# Mutations in a minibinder against a Cystobacterineae putative lipoprotein

The target is a putative lipoprotein from Cystobacterineae, or possibly one domain of it.

Target sequence: MPTALSEPVRFPDSYDGSVRTEGAATRALAVAMNDFLPPGRSLKGENPPVARCLSRWETYDISILRATDDLFFIQFSPILARCGLDDSTIMDAGAEYAVDGQGRILAVH

Starting design, an 87-residue helical minibinder: SKEVERLRKIVEGIKEEVEDYEDMTGAEKVYTARRLKRKAKEVRKALPDKAEEAEKFEEILKRFLEGEQTKEAAEEVVEALLRILNQ

Backbone model:
């Protein structure tokens, strides 16, 4: 079954009370996400539970910071405890992306 | 020892994967850094008599984790681990 719904989706009458996001910030996030963890690609390694954990978006906290009109920073911070994996002896730094307002990745750290 | 041989095989596997480091996704690079950190800890535990080489290795690892994570930097970490393991 490819869909979770058995009934047609009903769209809302209005988007009053919605969370609104800026298109340039959303584009920057989308570009960073696609570079960081592209669809259909999974991690492999000698520790399959950790690899599976890091292969899913639910593992990550995502922070977006607009530094200027044309510069965004995106941070992906893995939280392995969300997979039931708690190893306080290994601190994961994640990844940081600098992306411009046109969706070009300027740097990855 | 059996543990040193196990670690050597795993680190040799990472060496082969790092040959394609620039083709890794960001998540693959994060995972690789975690694997190298874990293996470094395991090597120190398995070979405590290699303190001087471990100190040099810690500097290399720190530069990799805190700096620009390039293929060359990843290779340097892998080679430093193998130097310890192959003694």
């Amino acid at each position: 079954m490819p869909t979770a719904l058995s009934e047609p989706v009903r769209f809302p009458d209005s988007y009053d009370g919605s969370v609104r996001t800026e298109g340039a910030a959303t584009r920057a996030l989308a570009v960073a996400m696609n570079d960081f963890l592209p669809p259909g690609r999974s991690l492999k390694g000698e520790n399959p539970p950790v690899a599976r954990c890091l292969s899913r978006w639910e593992t990550y906290d995502i922070s977006i910071l607009r530094a200027t009109d044309d510069l965004f920073f995106i941070q992906f911070s893995p939280i392995l405890a969300r997979c039931g994996l708690d190893d306080s002896t290994i601190m994961d730094a994640g990844a940081e992306y600098a992306v411009d307002g046109q969706g070009r990745i300027l740097a990855v750290h | 020892s059996k543990e040193v041989e196990r670690l050597r095989k795993i680190v040799e596997g990472i060496k082969e994967e790092v040959e394609d480091y620039e083709d890794m996704t960001g998540a693959e690079k994060v995972y690789t850094a975690r694997r190298l950190k874990r293996k470094a800890k395991e090597v120190r535990k398995a070979l405590p008599d290699k303190a001087e080489e471990a100190e040099k290795f810690e500097e290399i690892l720190k530069r990799f984790l805190e700096g620009e994570q390039t293929k060359e930097a990843a290779e340097e970490v892998v080679e430093a681990l193998l130097r310890i393991l192959n003694q």

The site includes a hydrophobic patch (target F36, L37, L43, V50, A51 and L54), a loop carrying charged R41, K44 and E46, and a stretch from S88 to A95. The binder meets it mainly through helix 2. All structures and outcomes here are computed: candidates are judged by their predicted interfaces, with no experiment involved. Each mutates the working design, the best binder so far, and is compared with it.

## 1. K41Y and E66S

Binder K41, in helix 2, hydrogen-bonds to the target's T89 backbone and rests against I90, while E66, in helix 3, grazes target H109. The pair is predicted to be harmless but brings no gain, so the starting design stays. Y41 makes no lasting contact and S66 remains marginal, suggesting that the lysine's contacts are dispensable.

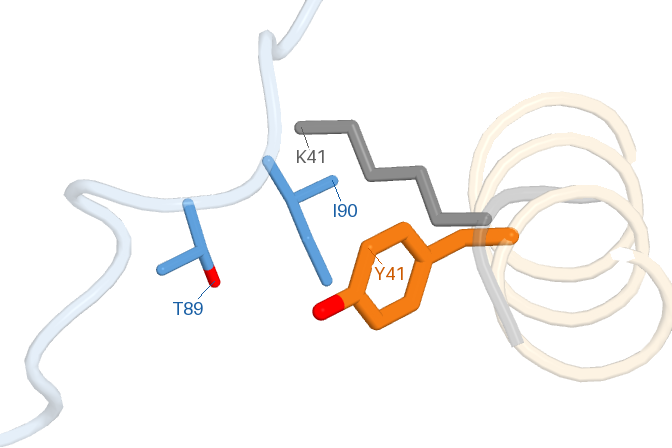
K41Y, with the old side chain gray, the new one orange, and target T89 and I90 blue. Dashes in these pictures mark polar contacts in a single prediction; the text follows the consensus of the predictions, so the two can differ.

## 2. T25H and K41T

Binder T25, in the loop before helix 2, touches target P38 and R41, and K41 reaches target T89 and I90. The candidate ranks lower. It cannot be placed reliably on the target, so contacts offer no explanation.

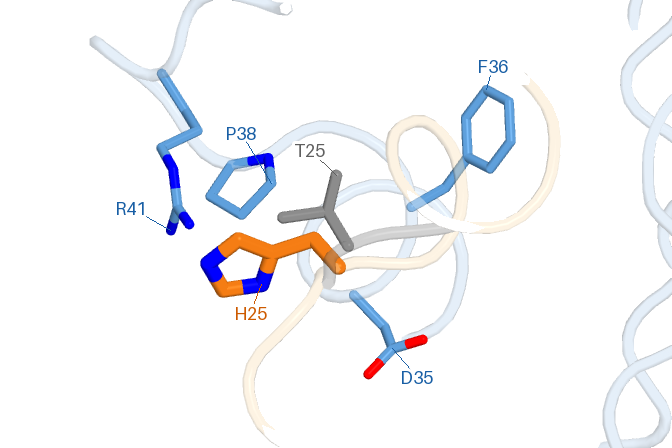
T25H beside target P38 and R41.

## 3. D23N and E28L

Binder D23, in helix 1, hydrogen-bonds through its backbone to target R41. E28, in helix 2, forms a salt bridge with that arginine and touches target L43. Computed binding drops sharply. The binding mode is uncertain, and either mutation could be responsible.

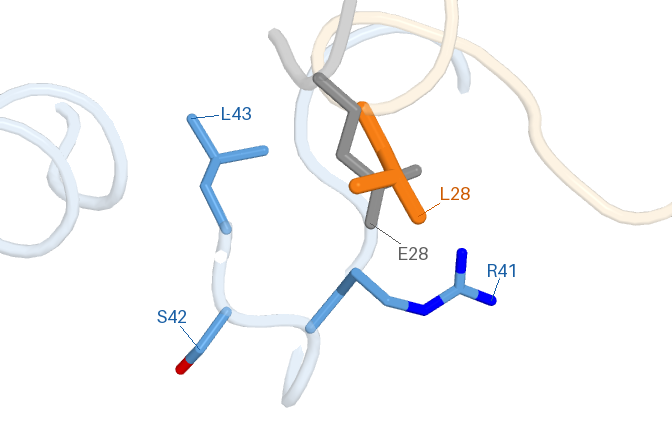
E28L beside target R41, S42 and L43.

## 4. E28M and R35E

These helix 2 mutations replace salt-bridging residues: E28 pairs with target R41, and R35 with target E46. The predicted effect is negative. No dependable complex emerges, though repulsion between the new glutamate and target E46 is a plausible contributor.

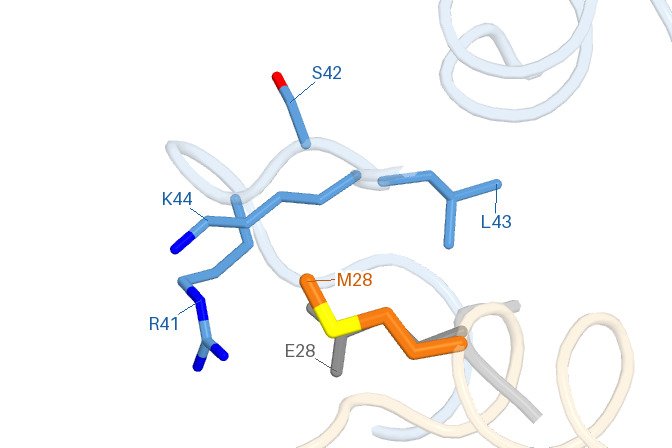
E28M beside target R41, L43 and K44.

## 5. E28Q

Binder E28, which contacts target R41 and L43, becomes its neutral amide counterpart. This candidate is predicted to bind far more tightly and becomes the working design. Q28 gives up the salt bridge, stays against L43 and hydrogen-bonds to the target's K44 backbone, as binder R35 now does too. Glutamine can donate a hydrogen bond where glutamate cannot, which probably suits this loop's exposed backbone.

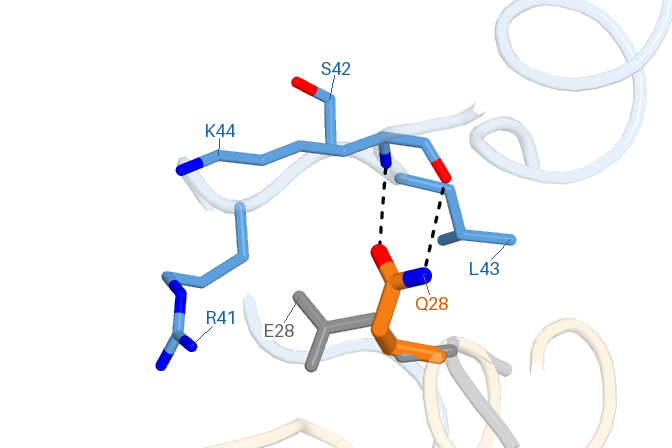
E28Q with target R41, L43 and K44.

## 6. E17Y and A27E

Binder E17, in helix 1, only brushes target K44. A27, early in helix 2, shares a backbone hydrogen bond with target F36 and nestles among F36, L37 and L43. The pair is predicted to be very harmful. No reliable arrangement results, but a larger, charged residue at position 27 seems ill suited to these close, nonpolar surroundings.

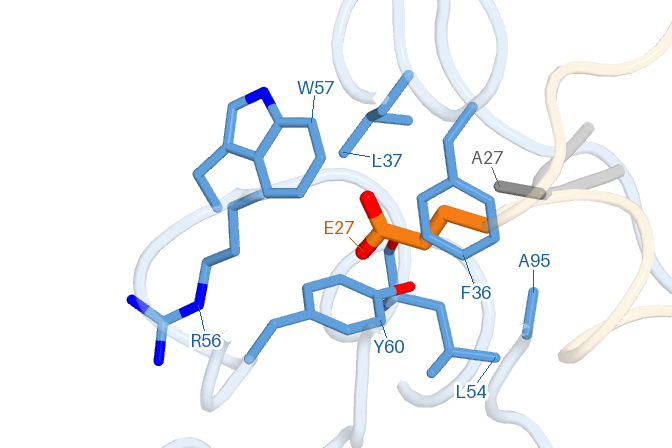
A27E laid onto the earlier design's pose, near target F36, L37 and L54.

## 7. R35W

Binder R35 bonds to the target's K44 backbone and pairs with E46. With tryptophan, the candidate ranks far lower. W35 lies against target G45 and E46 and hydrogen-bonds to the latter, which apparently cannot make up for the lost charge pair and backbone bond.

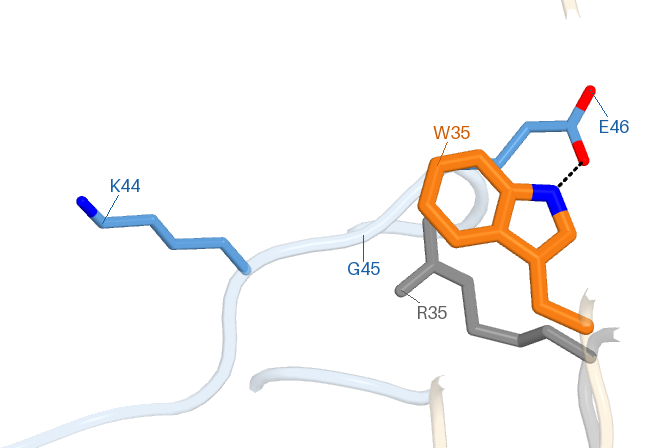
R35W with target K44, G45 and E46.

## 8. Y31V and R34H

In helix 2, Y31 sits among target L43, V50, A51, L54 and I90, while R34 bonds to the target's D92 backbone. Predicted binding is much weaker. V31 reaches only L43, and H34 touches I90 and hydrogen-bonds to D92. An underfilled hydrophobic patch is a likely cause, although the histidine may contribute.

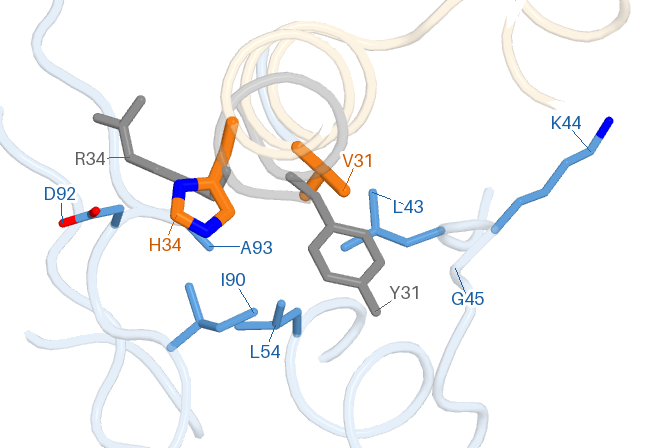
Y31V and R34H with target L43, L54, I90 and D92.

## 9. Y31R

Binder Y31, lodged in the target's hydrophobic patch, now changes alone. The predicted effect is strongly negative. R31 turns to form a salt bridge with target E46, bond to the M91 backbone and touch D92, and the binder shifts. These polar contacts appear to be a poor exchange for an aromatic ring in the patch.

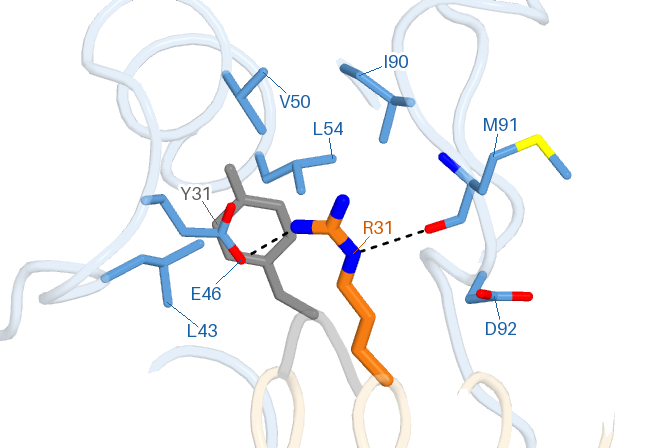
Y31R with target L43, E46, M91 and D92.

## 10. T25S and K37E

Binder T25 touches target P38 and R41, whereas K37, in helix 2, has no persistent partner in the working design. Computed binding goes up, and both mutations are carried forward. S25 keeps only P38, E37 stays unengaged, and binder R38 gains a bond to the target's S88 backbone. These contacts do not clearly explain the gain or assign it to either mutation.

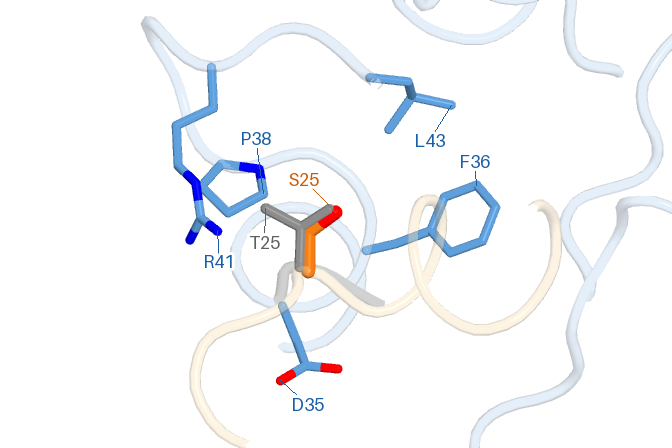
T25S near target P38 and R41.

## 11. A27M and R38L

Binder A27 fits against target F36, L37 and L43, and R38, farther along helix 2, bonds to the target backbone at S88 and T89. This candidate ranks much lower. The binder docks differently, with M27 on target V50 and L38 on target F36. Methionine may be too large for alanine's niche, though its effect is not isolated.

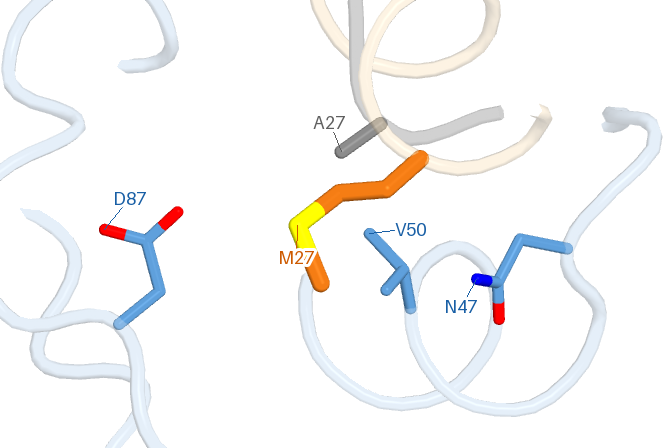
A27M with the old binder laid onto the new pose, near target N47, V50 and D87.

## 12. V30Y and L47F

Binder V30, in helix 2, touches target A93, and L47, in a binder loop, has no stable target contact. The pair is predicted to be helpful and joins the working design. Y30 spreads over target P78, D92, G94 and A95 and hydrogen-bonds to D92. Binder R34 gains a salt bridge with D92, while R38 loses its bonds to the target backbone. Since F47 remains unengaged, the tyrosine's broader coverage is the likelier, though unproven, cause.

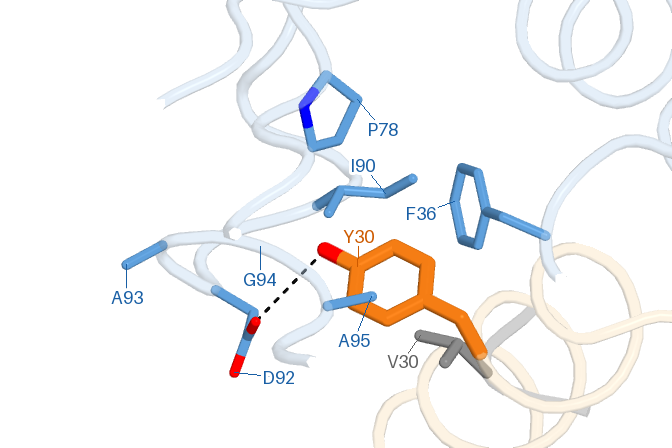
V30Y with target P78, D92, G94 and A95.

## 13. G26S and Y30Q

Binder G26 begins helix 2 and shares a backbone hydrogen bond with target D35, while Y30 covers the surface around target P78 and D92. Computed binding falls steeply. The complex is too uncertain to interpret, but crowding at position 26 and loss of the ring are both possible reasons.

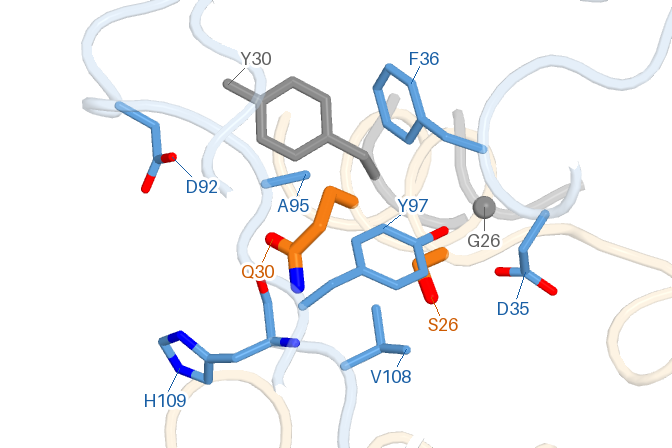
Y30Q and G26S laid onto the earlier design's pose, near target D35, F36, D92 and A95.

## 14. E17Y and Y31V

Binder E17 skims target K44, and Y31 contacts target L43, K44, V50, A51 and L54. The candidate is predicted to bind far more weakly. It has no trustworthy placement, but the result fits a need for the ring at position 31, without clearing E17Y.

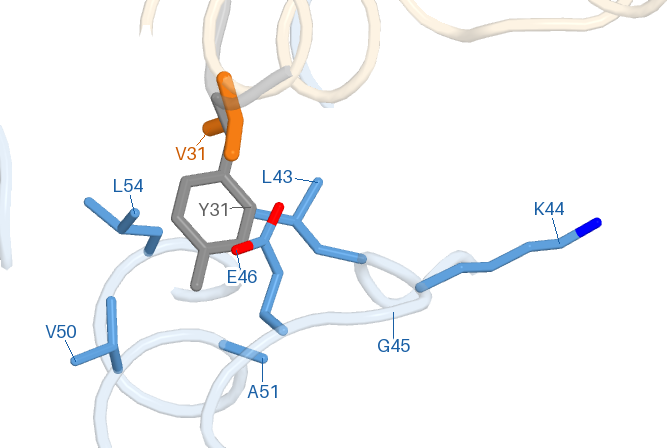
Y31V among target L43, V50, A51 and L54.

## 15. Y30V and R35K

Binder Y30, bonded to target D92, reverts to valine, and R35, which holds target K44 and E46, becomes lysine. Together they are predicted to be very harmful. V30 touches only target A93, K35 scarcely reaches E46, and binder Y31 loses target V50 and A51. Positive charge alone may not suffice at position 35, although the reversion confounds that reading.

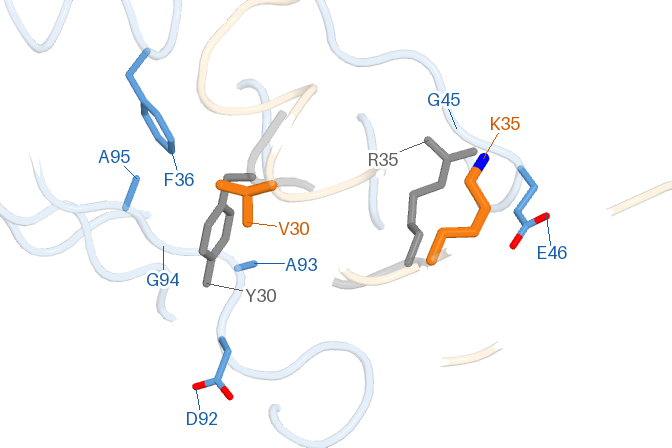
Y30V and R35K with target E46, D92 and A93.

## 16. G26F and Q28E

Binder G26 and Q28 bond to the target backbone at D35 and K44, respectively. Replacing both sends computed binding far down. F26 reaches target F36, A95, V108 and H109, and E28 pairs with target R41 again, but both backbone bonds disappear. Undoing E28Q could account for much of the loss, leaving the phenylalanine's share unclear.

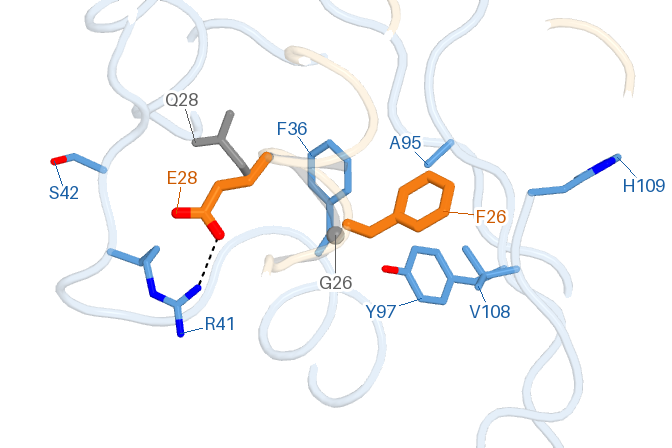
G26F and Q28E with target F36, R41, V108 and H109.

## 17. R35Q

Binder R35, linking the target's K44 backbone and E46 side chain, becomes neutral. The candidate ranks lower and is set aside. Q35 bonds to the E46 backbone instead. As with tryptophan, a hydrogen bond seems unable to replace arginine's combination of charge and reach.

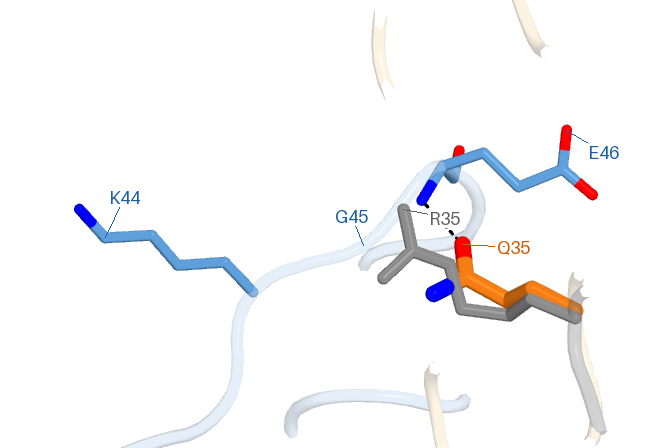
R35Q beside target K44, G45 and E46.

## The final design and the target's preferences

Candidate 12 is the best overall. It carries T25S, E28Q, V30Y, K37E and L47F, ranks far higher than the start and has a confidently predicted interface.

Final sequence: SKEVERLRKIVEGIKEEVEDYEDMSGAQKYYTARRLERKAKEVRKAFPDKAEEAEKFEEILKRFLEGEQTKEAAEEVVEALLRILNQ

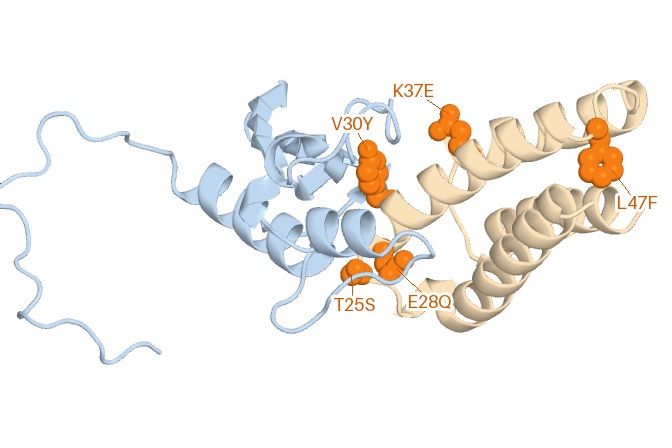
The final complex, with the target pale blue, the binder pale orange and side chains that differ from the start as orange spheres.

The predictions favor an interface carried by binder helix 2. Tyrosine at 31 fills the target patch around L43, V50 and L54, and tyrosine at 30 appears to suit the surface around target P78 and D92, with binder R34 pairing with D92 alongside it. Along the target's K44 loop, the preference is for hydrogen-bond donors: neutral glutamine at 28, and arginine at 35, which also complements target E46.

Small residues at binder positions 25 to 27 probably allow the close backbone approach to target D35 and F36, although that evidence comes from paired mutations. The predictions argue against bulk there, against glutamate at 28, against replacing arginine at 35, and against trading either tyrosine for a small or non-aromatic polar side chain.